Scientist: The target is HcpR, a Crp/Fnr family transcriptional regulator from Christensenella: MEQYIEVLQKNELFLETKEQEISAMLACLGYSIRSYPKGDMVWNVGTHIESFGIVLEGQAQVVREDYFGKRSMIAAIPQGGIFGEAFVCAGIRESPVAVVAGQDTRVLFLNVDKLLTTCESACAFHNGLIKRLVRMLARKNVALNEKLDYLGRRTTREKLGAYLLAEYGRKKSNPFLLDINRNELADYLSVDRSAMSRELSRMREEGLIDYWKNSFKILDFEGFQ

The starting binder is a nanobody, numbered sequentially along its chain: QVQLQESGGGLVQAGGSLRLSCAASEHTLIIGGLGWFRQAPGKEREFVAAINIFTGSTYYADSVKGRFTISRDNAKRTQYLQMSSLKPEDTAVYYCAARVRYYFSSLENGYDYWGQGTQVTVSS

Predicted starting complex, target first:
């Protein structure tokens, strides 16, 4: 536990909290640490959850299938990052998402009910933790509202451009071959298949890209940026 | 590194059933999906079925829908392809494959790790 205090101090919940105070708080609240090899499931959809997690080492990846069966990775949670707090604080006790270890990963789990109930040693640190949790959730809500306004402006072209540029960077070649077909790409980007096809044709006519089947070539990198 | 080992192939009469298994080695990589492909003599390798590890969603080629079922036993790190109502056209070498990325692909180049294959022969 002592080796992770610096990681915890970077997290908003423990900001400006001394090592001894963190240790005492964790002893009062109770915690568990679990290790997951890369690729292991931390949570499956439907897993009973009473705790949220903080990544001590490695990375957690959050995956969701939406109402229409559309599959997407929602977030990559790095060292010091938190996951599941919104669900358990909202009273959701069955995980609506899958969480997978993106690397060899260690996770600190904190029980939400014990966190929200003052410990017998009731102290300023525990109250501070609750206040920071509330502030963190409020800040995330504000940021999400701002992001929703931004996403409402993204066109099919902007989504395609971002995806193709990322794949170019990942494949480190030009041209490059996509690893999914057009129906699967439209599913991934949450766009209409026909609208996507028309937009690809326009991008080619404008000299931004060329393509044949799943092979793509970026012709004008400035046009994407 | 993921090592995949198929088993359960063999000779079966048309209309019969066969269950293929694919055992995965201990792995540290994130595996987003598992799938089966097949290659008949003189043909290109084609998609058969896949299962998303995270959601449990399953996908099937049109030629096998309703006859084949993909499933997974997480405790044994083993996936299965239950083949029923087999036809001579199903004769092929069947390959187990693993995809690192978490979203579905029906394309051969969307899969990162492959088994050696197991022969399935359906007699008329």
């Amino acid at each position: 536990m002592e080796q992770y205090i610096e990681v915890l101090q970077k997290n908003e919940l423990f900001l400006e909290t001394k090592e001894q105070e963190i240790s005492a708080m964790l002893a009062c609240l109770g915690y568990s640490i679990r290790s997951y090899p890369k690729g292991d499931m931390v949570w499956n959809v439907g897993t009973h959850i009473e705790s949220f997690g903080i990544v001590l080492e490695g990375q957690a990846q959050v995956v969701r299938e939406d109402y229409f069966g559309k599959r997407s990775m929602i977030a990559a949670i790095p060292q010091g990052g938190i996951f599941g707090e919104a669900f358990v604080c909202a009273g959701i006790r069955e995980s609506p998402v899958a969480v997978v270890a993106g690397q060899d990963t260690r996770v600190l789990f904190l029980n939400v009910d014990k966190l929200l109930t003052t410990c017998e040693s009731a102290c300023a640190f525990h109250n501070g933790l609750i206040k920071r949790l509330v502030r963190m959730l409020a800040r995330k809500n504000v940021a999400l509202n701002e992001k929703l306004d931004y996403l409402g402006r993204r066109t099919t072209r902007e989504k395609l451009g971002a995806y193709l540029l990322a794949e170019y960077g990942r494949k480190k070649s030009n041209p490059f071959l996509l690893d999914i077909n057009r129906n699967e790409l439209a599913d991934y980007l949450s766009v209409d298949r026909s609208a996507m096809s028309r937009e690809l044709s326009r991008m080619r006519e404008e000299g931004l890209i060329d393509y044949w089947k799943n092979s793509f070539k970026i012709l004008d990198f400035e046009g994407f940026q | 590194q993921v090592q995949l080992q198929e088993s359960g192939g063999g000779l079966v009469q048309a209309g019969g059933s066969l269950r293929l298994s694919c055992a995965a080695s201990e792995h540290t990589l994130i595996i987003g999906g598992l799938g089966w492909f097949r290659q008949a003599p003189g043909k290109e390798r084609e998609f058969v079925a896949a299962i998303n590890i995270f959601t449990g969603s399953t996908y099937y080629a049109d030629s096998v829908k309703g006859r084949f079922t993909i499933s997974r036993d997480n405790a044994k790190r083993t996936q299965y392809l239950q083949m029923s109502s087999l036809k001579p056209e199903d004769t092929a070498v069947y390959y187990c494959a693993a995809r690192v990325r978490y979203y579905f692909s029906s394309l051969e180049n969307g899969y990162d790790y492959w088994g050696q294959g197991t022969q399935v022969t359906v007699s008329s």

Where do they meet?

Colleague: The structures and outcomes here are all computed, and none has been measured. The binder starts out docked through CDR3. Its Arg99 and Arg101 form salt bridges with target Asp179, and Arg101 also pairs with Glu167. Binder residues 103 to 109 lie along the target's loop from Leu177 to Asn181 and the following helix.

Scientist: Is L29Y/G32F a stronger binder, a weaker one, or no different?

Colleague: Much weaker, by prediction. Neither CDR1 position has a steady target partner beforehand, and with both aromatic rings added, the binder cannot be placed reliably. The contacts don't explain why. The starting design remains our template, the best design so far.

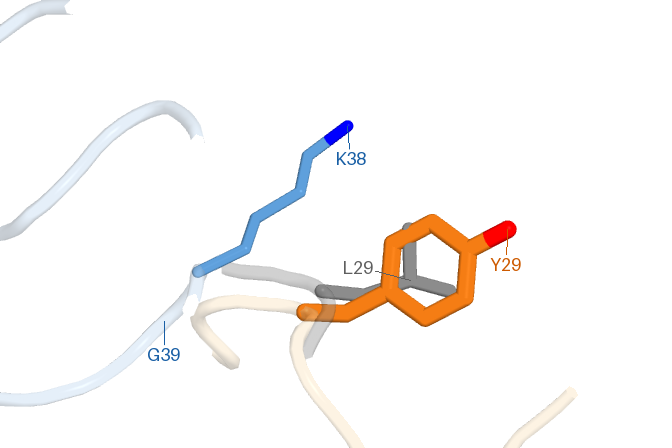
L29Y overlaid on the earlier pose near target Lys38 and Gly39, with the old side chain gray, the new one orange and target residues blue. Here and below, any dashes link polar atoms that lie close in one sampled model; the text goes by what most predictions agree on, which may be fewer bonds.

Scientist: Were the binder to carry L29D/Y102P, how would it fare?

Colleague: Likely worse than the template. Binder Leu29 has no stable contact, and Tyr102 in CDR3 only grazes target Tyr188. The variant has no dependable pose, so the effects of the added charge and the stiffer backbone are unclear.

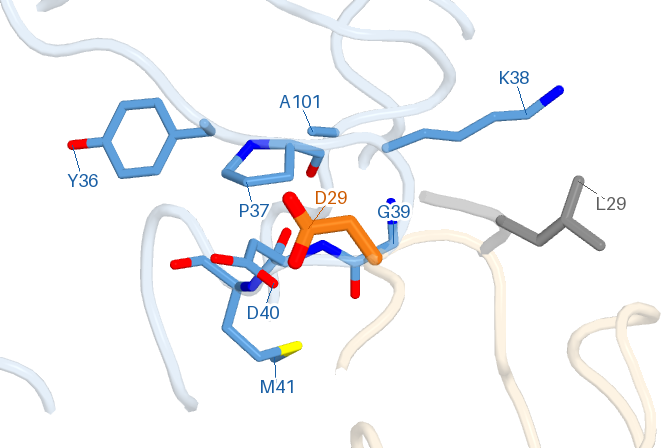
L29D overlaid on the earlier pose near target Tyr36, Lys38 and Asp40.

Scientist: If we swap in R101K/N109R, does the binder hold on any differently?

Colleague: Yes, it is predicted to lose much of its hold. Binder Arg101 bridges two target carboxylates, while Asn109 rests on target Leu177 and hydrogen-bonds to the Leu178 backbone. No convincing complex emerges afterward. Lysine offers fewer hydrogen bonds than arginine, and a long arginine may not fit where asparagine does.

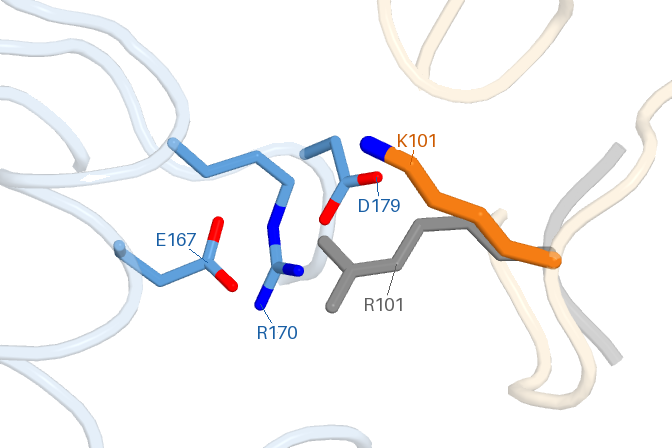
R101K overlaid on the earlier pose beside target Glu167, Arg170 and Asp179.

Scientist: Would F54L/G56L bind better or worse than the template?

Colleague: Better, by prediction, and it becomes the template. Neither CDR2 position has a steady contact beforehand. Now the pose shifts, with binder Leu54 against target Arg139 and Lys140, and Leu56 against target Gly80. Leucine plausibly suits the hydrocarbon stems of those basic residues and the exposed backbone at glycine, though neither change is tested alone.

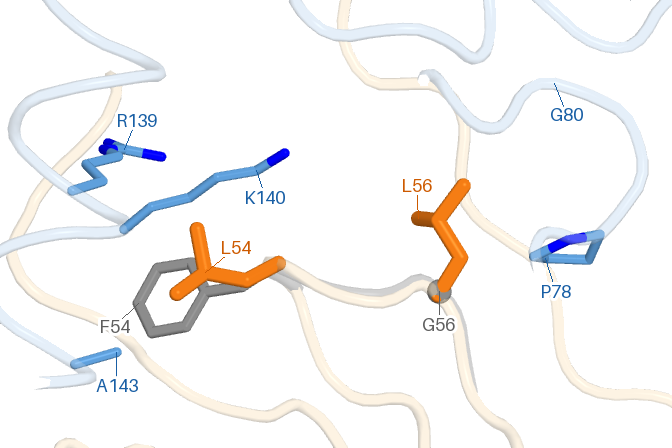
F54L/G56L near target Gly80, Arg139 and Lys140, with the old binder overlaid on the new pose.

Scientist: Could you check whether Y102S/S106D gives the target a stronger partner?

Colleague: No, a far weaker one is expected. In the template, binder Tyr102 rests on target Ala143, and Ser106 hydrogen-bonds to target Asn181 and Glu184. The variant has no reliable placement. Serine at 102 may leave a gap, and aspartate at 106 may repel Glu184.

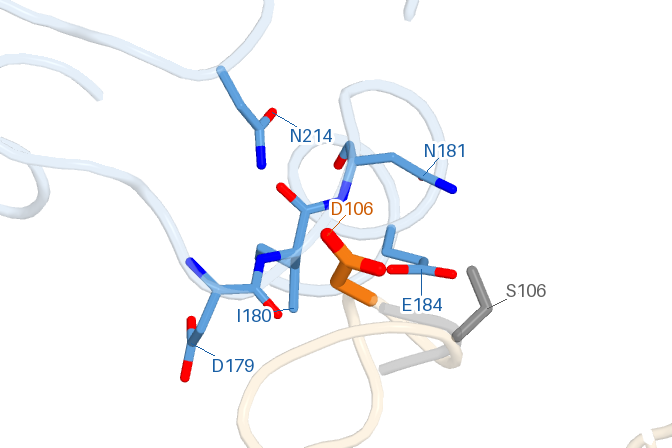
S106D overlaid on the earlier pose beside target Asn181 and Glu184.

Scientist: What happens to binding with L56I/Y102V?

Colleague: Predicted binding deteriorates sharply. Binder Ile56 only brushes target Gly80 and its surroundings, and Val102 loses the contact with target Ala143. Binder Arg99 also loses its salt bridge to Asp179, and Tyr103 its hydrogen bond to target Tyr163. Both new side chains branch next to the backbone, which may unsettle the loops.

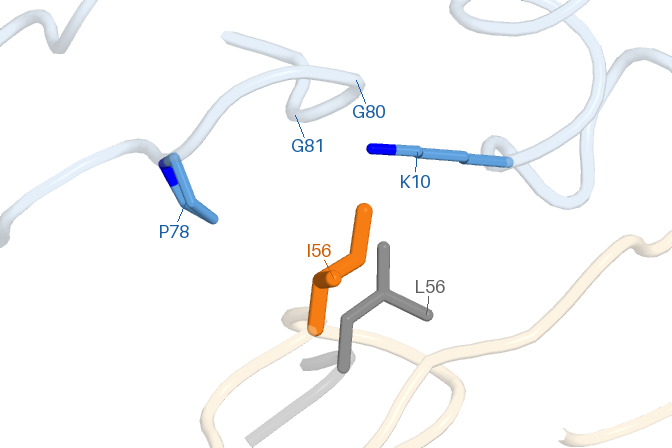
L56I beside target Lys10, Pro78, Gly80 and Gly81.

Scientist: How would you class T28V/Y102H/Y103F: stronger, weaker or unchanged?

Colleague: Much weaker in the model, with no trustworthy pose. Binder Thr28 has no steady contact to lose, but Tyr102 sits on target Ala143, and Tyr103 lies against target Ile180 and Tyr188 while hydrogen-bonding to Tyr163. Losing the hydroxyl at 103 could matter, although the three changes cannot be separated.

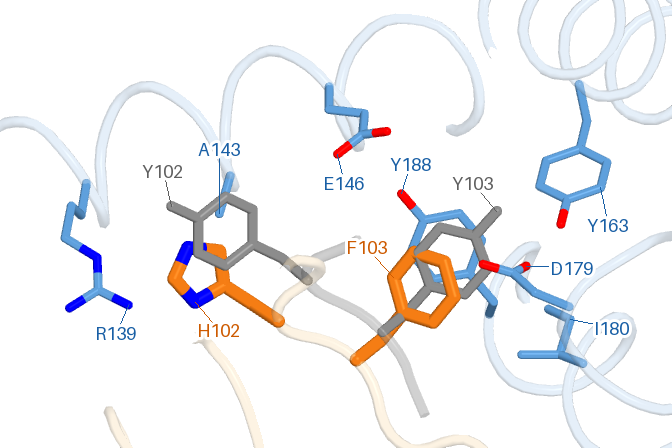
Y102H/Y103F with target Ala143, Tyr163, Ile180 and Tyr188.

Scientist: How would a binder carrying L56P/R101K fare against the template?

Colleague: It is predicted to fare far worse. Binder Lys101 keeps both salt bridges but stops packing against target Arg170, whose positive charge stays close. Pro56 loses target Gly80, and the pose shifts. Binder Leu54, Asn74 and Tyr102 lose contacts with target Arg139, Lys10 and Ala143, respectively. Keeping the charge pairs appears insufficient.

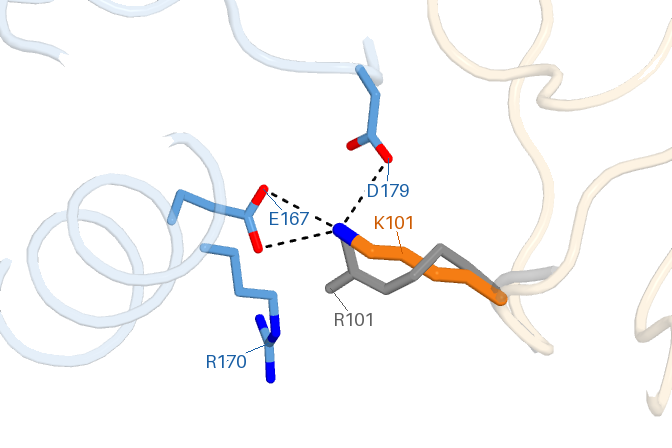
R101K beside target Glu167, Arg170 and Asp179, with the old binder overlaid on the new pose.

Scientist: Does swapping in L29Y/E108P alter the binder's hold?

Colleague: Yes, it is predicted to hold on better, and both changes enter the template. Binder Tyr29 keeps leucine's backbone hydrogen bond to target Arg139 and adds packing against Leu15, Arg135 and Arg139. The broad ring probably suits that surface now that CDR1 reaches it. Binder position 108 has no steady contact either way, though proline might help by stiffening CDR3.

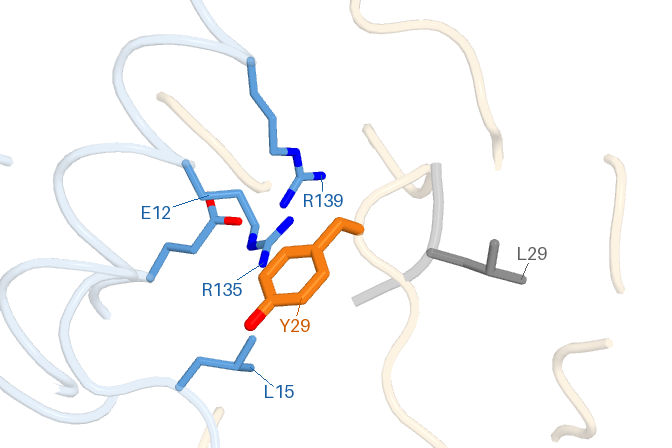
L29Y among target Glu12, Leu15, Arg135 and Arg139.

Scientist: Would G32F/Y102P bind better or worse?

Colleague: Far worse, as computed. Binder Phe32 lies against target Arg139, which glycine hardly reaches. Pro102 keeps target Ala143 and gains Glu146, but gives up tyrosine's packing and hydrogen bond with Arg139. That trade may be costly in this template, but the contacts alone don't settle it.

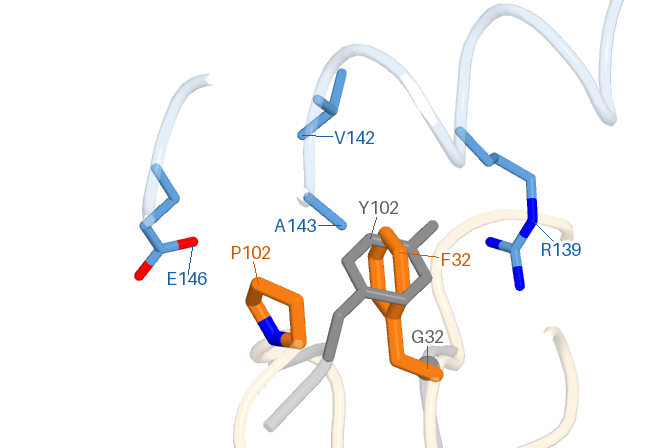
G32F/Y102P with target Arg139, Val142, Ala143 and Glu146.

Scientist: Does L54F/S106D give the target a stronger partner?

Colleague: No, the prediction is a much weaker one, without a credible pose. Phenylalanine may fit less well than binder Leu54 against target Arg139 and Lys140. Aspartate again replaces the binder's Ser106 hydroxyl with a negative charge beside target Glu184. Either could be responsible.

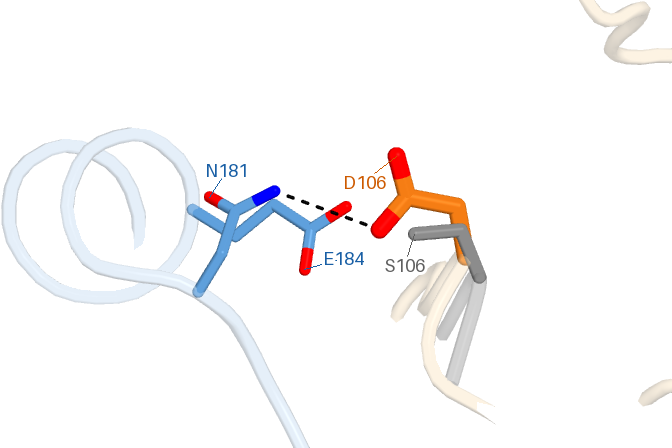
S106D beside target Asn181 and Glu184.

Scientist: What happens when the binder carries I30S/G32F/Y102P?

Colleague: Predicted binding improves, and this becomes the template. Binder Phe32 again meets target Arg139, and Pro102 sits against Ala143 and Glu146. Only I30S separates this variant from G32F/Y102P, so it accounts for the reversal in this setting. Yet isoleucine and serine both merely skim Arg139, so the contacts offer no explanation. Perhaps a smaller residue lets CDR1 accommodate the other changes.

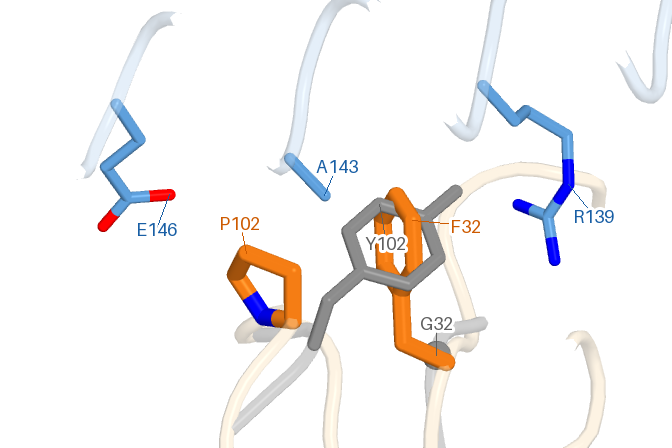
G32F/Y102P with target Arg139, Ala143 and Glu146.

Scientist: Is H27R/S106Y/L107D stronger, weaker or the same?

Colleague: Far weaker by prediction, with no settled pose. In the template, binder His27 touches target Leu15, Ser106 bonds to Asn181 and Glu184, and Leu107 covers Asp179, Ile180 and Asn181. Tyrosine may crowd the serine's site, while aspartate would put a negative charge near target Asp179.

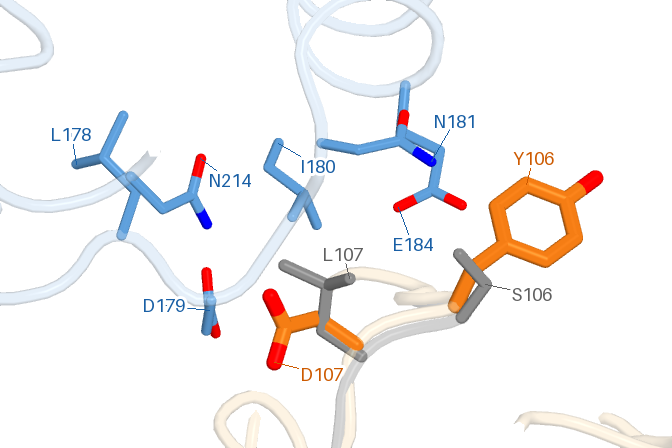
S106Y/L107D overlaid on the earlier pose near target Asp179, Ile180, Asn181 and Glu184.

Scientist: Were it to carry S106Q/L107A/N109Y, how would the binder fare?

Colleague: Much worse than the template, the model suggests, and its placement is uncertain. Glutamine may be too long to reproduce binder Ser106's hydrogen bonds, alanine removes most of Leu107's packing surface, and tyrosine may disrupt Asn109's bond to the target's Leu178 backbone.

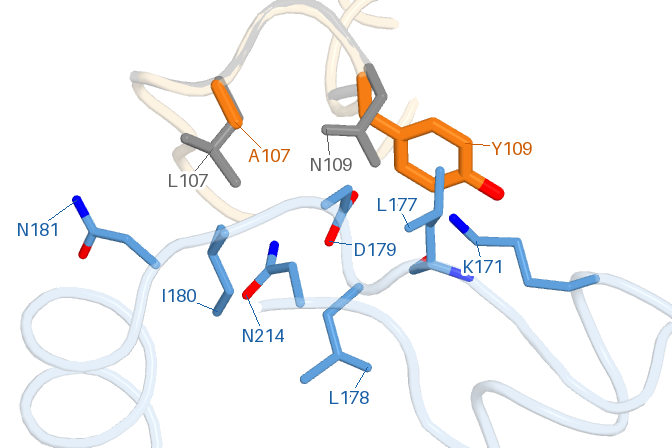
L107A/N109Y overlaid on the earlier pose along target Leu177 to Asn181.

Scientist: Which design is best overall?

Colleague: The one carrying L29Y/I30S/G32F/F54L/G56L/Y102P/E108P. It has a confidently modelled interface and is predicted to bind far better than the starting design.

Its sequence is: QVQLQESGGGLVQAGGSLRLSCAASEHTYSIFGLGWFRQAPGKEREFVAAINILTLSTYYADSVKGRFTISRDNAKRTQYLQMSSLKPEDTAVYYCAARVRPYFSSLPNGYDYWGQGTQVTVSS

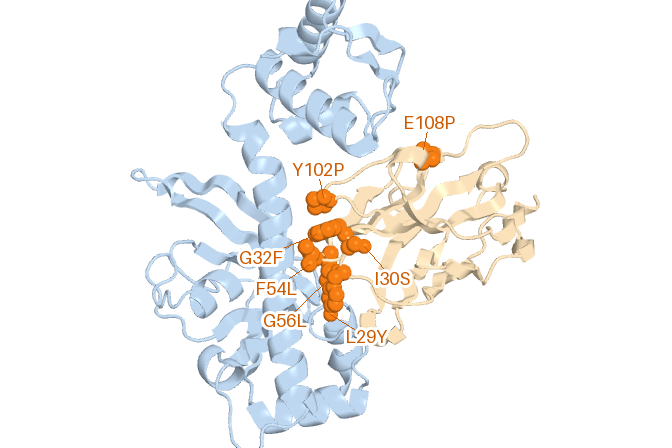
The whole final complex, with the target pale blue, the binder pale orange and the changed side chains as orange spheres.

Scientist: So what does this target want from a binder?

Colleague: The predictions favor keeping the CDR3 core: arginines at 99 and 101 for the target's acidic patch around Asp179, tyrosine at 103 against Ile180 and Tyr188, a small hydroxyl at 106 for Asn181 and Glu184, and leucine at 107 and asparagine at 109 along the target's loop.

They also favor aromatic and aliphatic packing around target Arg139 from binder Tyr29, Phe32 and Leu54, with Leu56 on target Gly80 and Pro102 on Ala143 and Glu146. Framework Asn74 and Arg77 add polar contacts around target Glu16. Context matters, since Phe32 and Pro102 are favored only alongside Ser30, and Tyr29 appears in both a losing and a winning variant.

The predictions disfavor acidic or larger residues at 106, acidic or small ones at 107, bulky ones at 109, lysine at 101, and isoleucine or proline at 56, although each warning comes from changes made in combination.